An aspartate on a β-strand, with a glutamate close by, gave this site its acidic character. The target was a lamin tail domain-containing protein from Halobacteriales, and the binder was a 122-residue nanobody.

Target sequence: MTNDQERVHPTTLVLDEIHENPADRDAHHLNEEFVAFENDGPLPLAIGGWTVADESGAEYRFPKGTSLEAGERLVLRSGSGTDTDSTLYWSASEPVWANPGDTVVVRDAEGRVRIRESYNE

Starting nanobody: QVQLQESGGGLVQAGGSLRLSCAASGTISSINKMGWYRQAPGKERELVASILSSGIINYADSVKGRFTISRDNAKNTVYLQMNSLKPEDTAVYYCAVRLERSTPYTYGKVYWGQGTQVTVSS

All structures and effects on binding were computed predictions, not measurements. Numbering is sequential along each chain and follows no antibody scheme.

That aspartate, target D16, and its neighbour E38 formed salt bridges with the nanobody's K33 in CDR1 and R98 in CDR3. In CDR2, I56 and N58 met the target loop around A70 and G71, while R101, Y105 and Y107 made further contacts from CDR3. Framework E44 paired with target R77. All the substitutions below were in the nanobody.

## Round 1: R101F and Y107G

The predicted effect of R101F with Y107G on affinity was detrimental. In the starting design, R101 hydrogen-bonded to the backbone of target T11 and lay against V14, while Y107 rested on target E117 and bonded to it through its own backbone. Phenylalanine cannot donate arginine's hydrogen bond, and glycine has no side chain to bury, so either loss may have mattered. The variant could not be placed reliably.

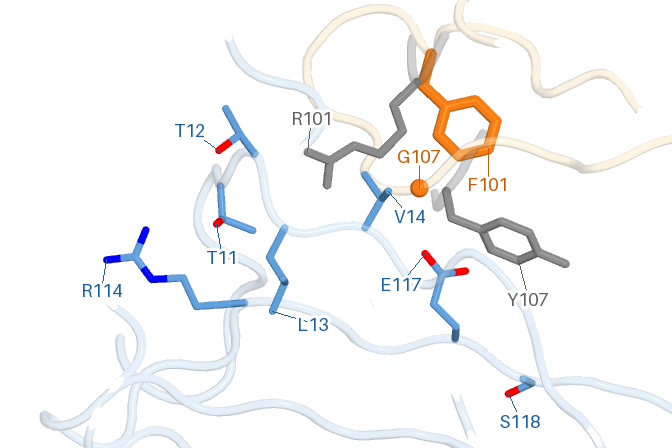
R101F and Y107G are overlaid on the earlier pose near target T11, V14 and E117, with old side chains in gray, new ones in orange and target residues in blue. These views use one predicted model apiece and draw its polar contacts as dashes; the text goes by what most predictions agree on, which may be fewer bonds.

## Round 2: N32L and K33Y

The complex bearing N32L and K33Y was predicted to be looser than the starting one. N32 had only grazed target D40, whereas K33 had paired with both D16 and E38. No dependable binding mode emerged, but removing a positive charge beside those carboxylates seemed the likelier cause.

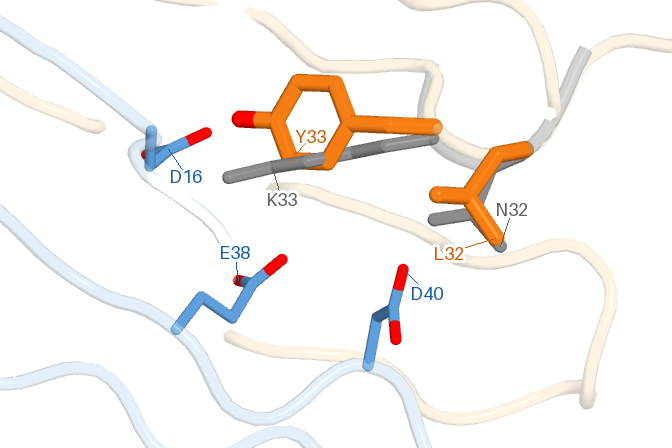
K33Y and N32L are superposed on the earlier pose beside target D16, E38 and D40.

## Round 3: R98F and P104Y

R98F with P104Y was expected to make the nanobody a less potent binder. Phenylalanine could not replace the salt bridges from R98 to target D16 and E38. P104 had no persistent contact, although a proline can help shape a loop. With the variant's position uncertain, I could not separate lost charge from altered loop geometry.

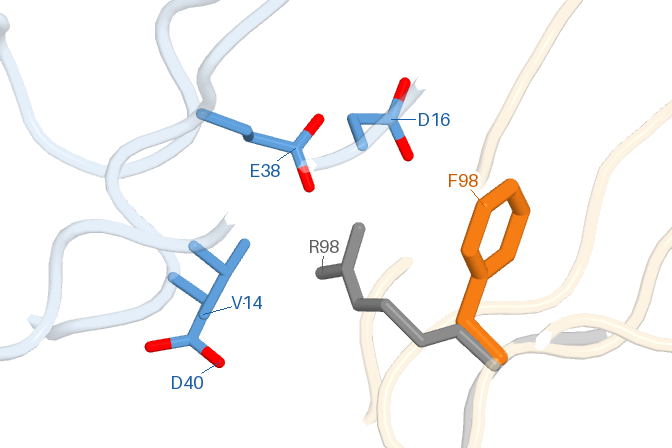
R98F is laid onto the earlier pose near target D16, E38 and D40.

## Round 4: N32V and Y107D

With N32V and Y107D, the complex was predicted to form less readily. N32 had little to lose at target D40, but Y107D exchanged a ring lying against target E117 for a carboxylate. Repulsion between the two acids was plausible, though there was no trustworthy pose in which to check it.

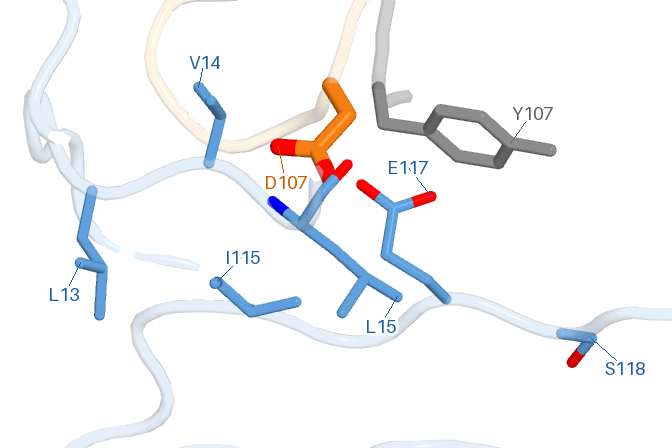
Y107D is overlaid on the earlier pose near target V14, L15 and E117.

## Round 5: Y107L and K109P

The computed effect of Y107L with K109P was unfavorable, and the variant's contacts remained unresolved. Leucine kept a hydrophobic side chain where tyrosine had met target E117. K109 had made no lasting contact, but proline restricts the backbone and could have bent CDR3 out of position.

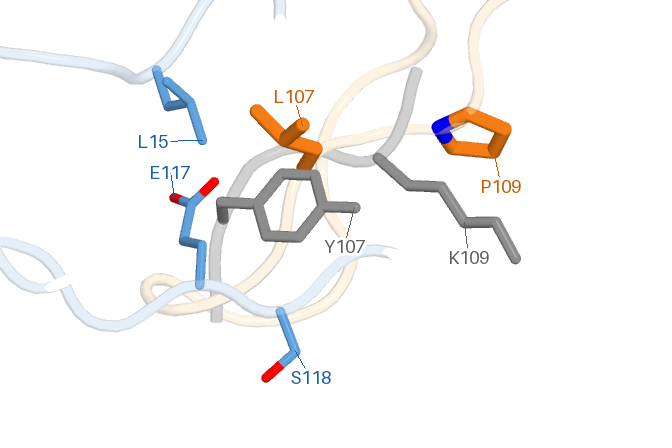
Y107L and K109P are shown with target L15, E117 and S118.

## Round 6: I56L and P104K

I56L and P104K gave a modelled complex that was likely looser than the starting one. I56 had sat against target A70 and G71, and leucine preserved its hydrophobicity while moving the branch point. P104K added charge and backbone freedom at a position with no stable contact. Without a reliable placement, the contacts did not explain the decline.

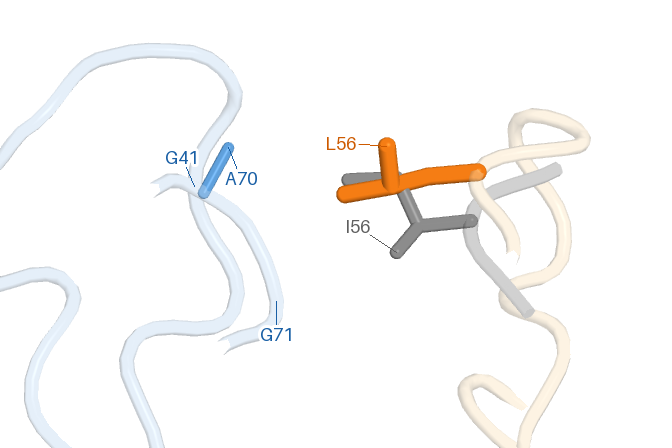
I56L is shown beside target G41, A70 and G71.

## Round 7: N58R and Y105H

N58R with Y105H was predicted to leave the nanobody less able to bind. N58 had hydrogen-bonded to the backbone of target G71, and Y105 had leaned on target V8. Arginine may have been too long to reproduce the asparagine's bond, but the new geometry was uncertain and the histidine could also have contributed.

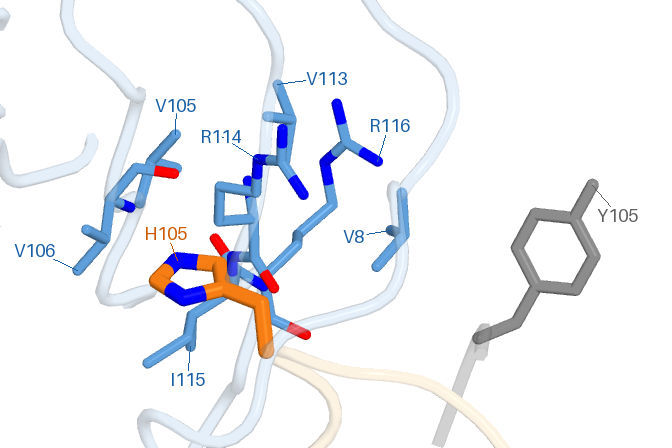
Y105H is superposed on the earlier pose near target V8, R114, I115 and R116.

## Round 8: R101S and Y105D

After R101S and Y105D, the complex was expected to assemble less readily, and no convincing pose was found. Serine was probably too short to reach target T11 and V14 as R101 had. Aspartate, meanwhile, put a charge where tyrosine had touched the nonpolar target V8.

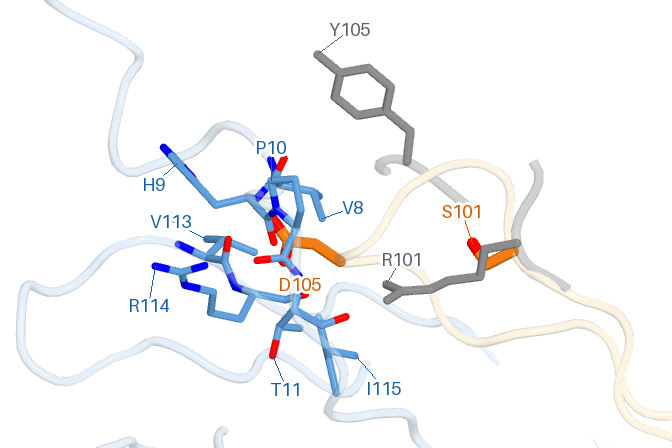
R101S and Y105D are laid onto the earlier pose near target V8, T11 and R114.

## Round 9: K33R and I56Q

K33R with I56Q lowered the predicted affinity and left the binding mode unclear. Arginine retained the charge that paired with target D16 and E38, but K33 had also been close to the positive target R73, and a broader guanidinium might have fitted poorly there. Glutamine also made the side chain facing target A70 and G71 polar.

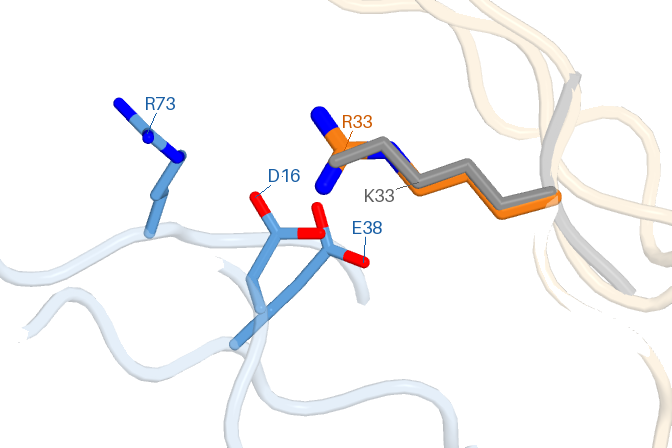
K33R is overlaid on the earlier pose among target D16, E38 and R73.

## Round 10: I56V and Y107L

The complex bearing I56V and Y107L was predicted to be about as tight as the starting one. V56 still covered target A70 and G71. L107 lay against target V14 and L15 in place of tyrosine's contacts with E117, and the nanobody's E44 lost its salt bridge to target R77. New hydrophobic contact may have balanced those losses.

Leucine's tolerance here cast suspicion on K109P in round 5, without proving it responsible. Neither substitution was kept, and the starting nanobody remained the best design so far.

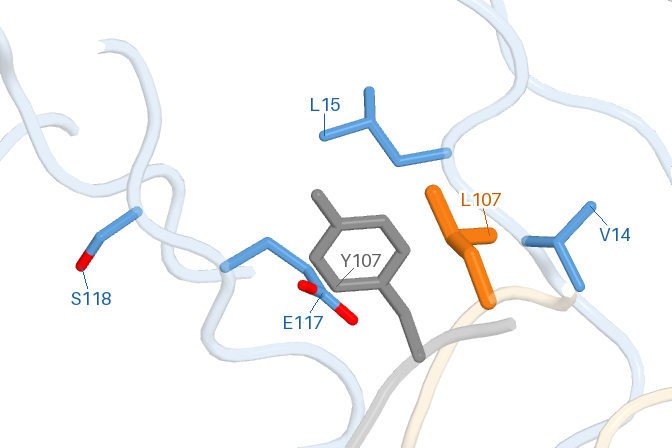
Y107L is shown with target V14, L15 and E117.

## Round 11: K33T and Y105F

K33T with Y105F was expected to yield a weaker binder. Phenylalanine preserved the ring that had touched target V8, whereas threonine lacked the reach and charge to pair with target D16 and E38. I suspected the missing lysine, as in round 2, although the variant had no well-defined position.

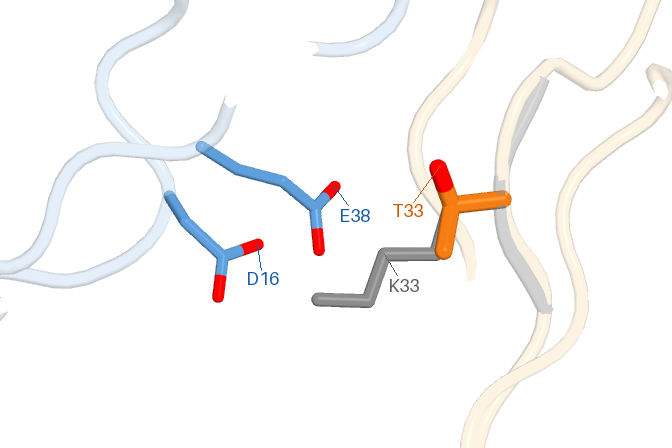
K33T is superposed on the earlier pose beside target D16 and E38.

## Round 12: R98K and Y105R

With R98K and Y105R, the complex was computed to form less readily. Lysine kept the charge facing target D16 and E38, but offered fewer hydrogen-bonding directions than arginine. Y105R introduced a charge where a ring had met target V8. Either could have hurt, and the model was too uncertain to say which.

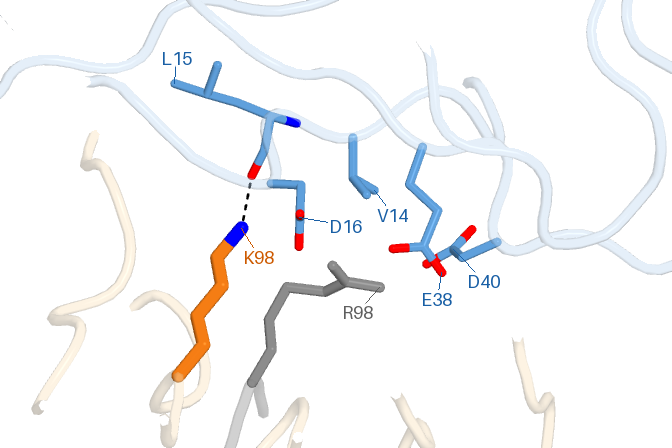
R98K is shown near target D16, E38 and D40.

## Round 13: N32R and K33R

The predicted effect of N32R with K33R was harmful. An arginine at 32 might in principle have paired with target D40, which asparagine had brushed, but no credible pose supported that. Both variants containing K33R had now fared worse, suggesting that target D16 and E38 called for a particular shape as well as positive charge.

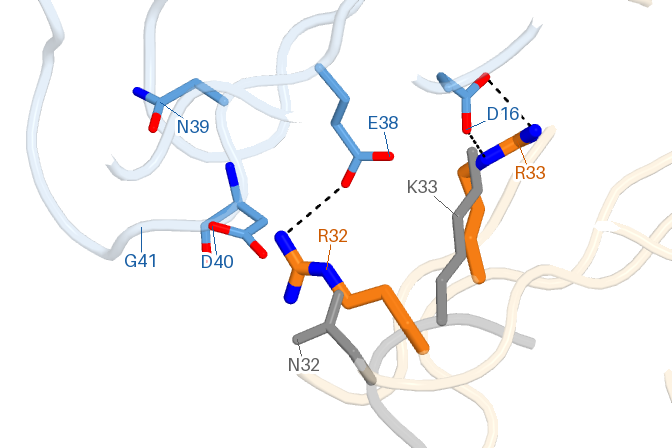
K33R and N32R are shown with target D16, E38 and D40.

## Round 14: Y105G and V110S

The complex bearing Y105G and V110S was predicted to be far tighter, and this became the best design so far. The local contacts hardly explained it. G105 gave up tyrosine's contact with target V8 and only skimmed E117, while S110 lightly touched target D16, where valine had made no steady contact.

The nanobody had shifted, however. Its N32 now hydrogen-bonded to target D40, its E44 lay against target R77, and its I56 reached target G41. In exchange, R101 lost its bond to target T11, and Y107 no longer rested on target E117. A less bulky, more flexible CDR3 may have let the whole face settle better, though neither substitution could be credited alone. Both were carried forward.

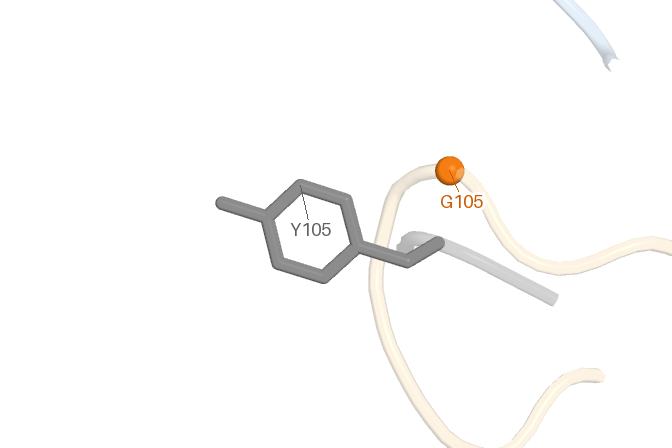
Y105G is shown with the old nanobody laid onto the new pose, with no target residue near enough to draw.

## Round 15: I56R and Y107S

I56R with Y107S was predicted to make a far less potent binder than the best design so far. I56 had covered target G41, P42 and A70; arginine retained A70 and hydrogen-bonded to the P42 backbone. Y107 had rested on target L15; serine instead hydrogen-bonded to the L15 backbone and to E117.

Elsewhere, the nanobody's R101 and G105 gained polar contacts, but its R98 lost a salt bridge to target D40, and its E44 and N58 lost their packing against target R77 and G71, respectively. The added hydrogen bonds apparently did not compensate, perhaps because polar groups must give up water to form them.

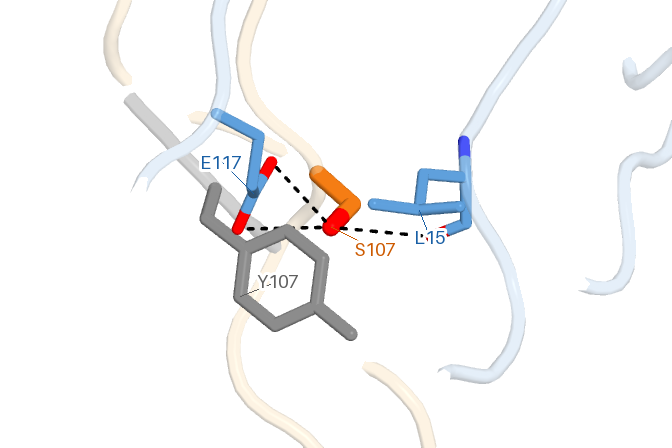
Y107S is shown beside target L15 and E117, with the old nanobody laid onto the new pose.

## Round 16: N58G and R98W

With N58G and R98W, the complex was expected to form far less readily, and the variant could not be positioned with confidence. R98 had by now been bridging target D16, E38 and D40, an acidic cluster seemingly ill suited to a bulky, neutral indole. Glycine also removed the side chain that had held the backbone of target G71.

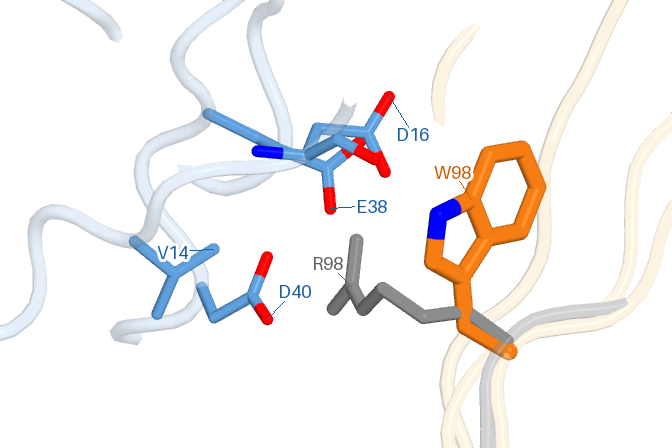
R98W is overlaid on the earlier pose near target D16, E38 and D40.

## Round 17: R101Y and Y107M

The predicted effect of R101Y with Y107M on affinity was beneficial, and both joined the best design so far. R101 had been paired with target E117 since the shift, whereas Y101 made no consistent contact. Where Y107 had rested only on target L15, M107 stretched along L15, D16, E17, I18 and E117, with a hydrogen bond from its backbone to E117. The nanobody's G105 also gained a backbone-to-backbone hydrogen bond with target R116.

Flexible methionine may have followed these strands more closely than a rigid ring could, although an indirect contribution from R101Y remained possible.

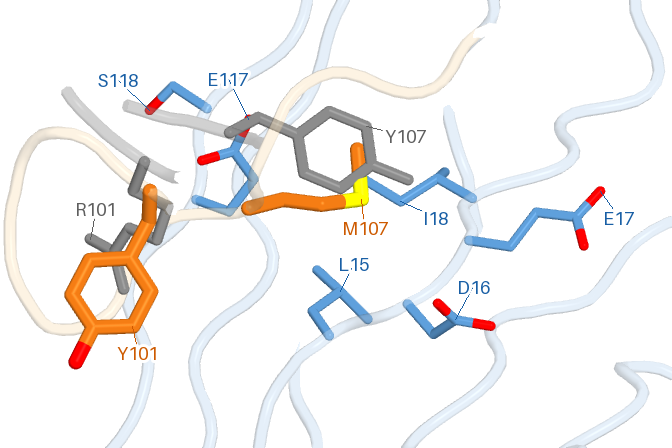
Y107M and R101Y are shown with target L15, D16, E17, I18 and E117.

## Round 18: G105L and S110R

The complex bearing G105L and S110R was predicted to be far looser than that of the best design so far, and both were discarded. Leucine may have disfavored the conformation that let G105 bond to the backbone of target R116. Arginine, despite its complementary charge, may have been too large where S110 had grazed target D16. No reliable pose was available to test either idea.

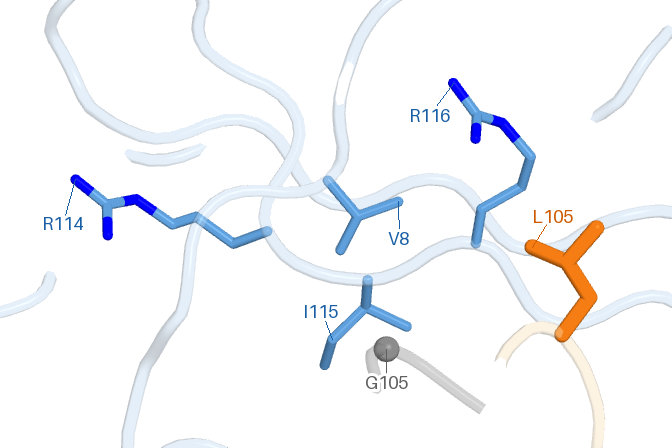
G105L is superposed on the earlier pose near target V8, R114, I115 and R116.

## What the target wants from a binder

The best design overall came from round 17 and carried R101Y, Y105G, Y107M and V110S. Its interface was modelled with confidence, and its predicted binding was far better than that of the starting nanobody.

Final sequence: QVQLQESGGGLVQAGGSLRLSCAASGTISSINKMGWYRQAPGKERELVASILSSGIINYADSVKGRFTISRDNAKNTVYLQMNSLKPEDTAVYYCAVRLEYSTPGTMGKSYWGQGTQVTVSS

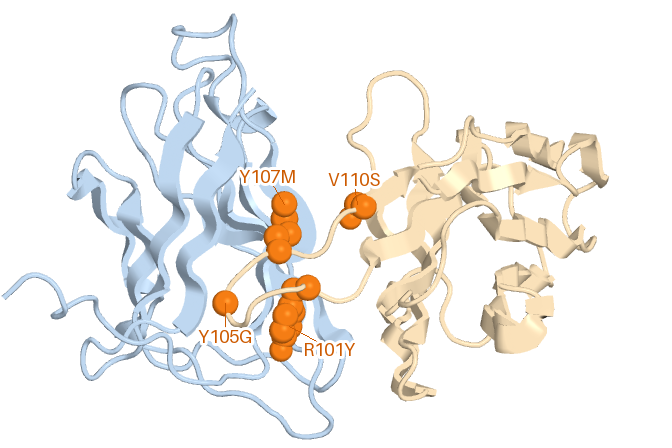
The whole final complex is shown with the target in pale blue, the nanobody in pale orange and the side chains that differ from the start as orange spheres.

The predictions favored positive side chains over the acidic centre: lysine at nanobody position 33 against target D16 and E38, and arginine at 98 against D16, E38 and D40. Every variant that altered either fared worse, even with the charge preserved, though each carried a second substitution.

Around that centre, they favored a branched hydrophobic residue at 56 against target G41, P42 and A70, and asparagines at 32 and 58, bonded to target D40 and the G71 backbone. In CDR3, the preferred combination included glycine at 105 beside the backbone of target R116, a flexible hydrophobic methionine at 107 along target L15 to I18 and E117, and a small serine at 110. Position 101 needed no direct contact.

The final model also paired framework E44 and R45 with target R77 and E17, and set the nanobody's L47 and L52 against target R73 and D40, although these positions were never varied.

The predictions argued against combinations that removed the central charges, traded packing at 56 and 107 for polar contacts, added or removed a CDR3 proline, or put large side chains at 105 and 110 once the nanobody had shifted.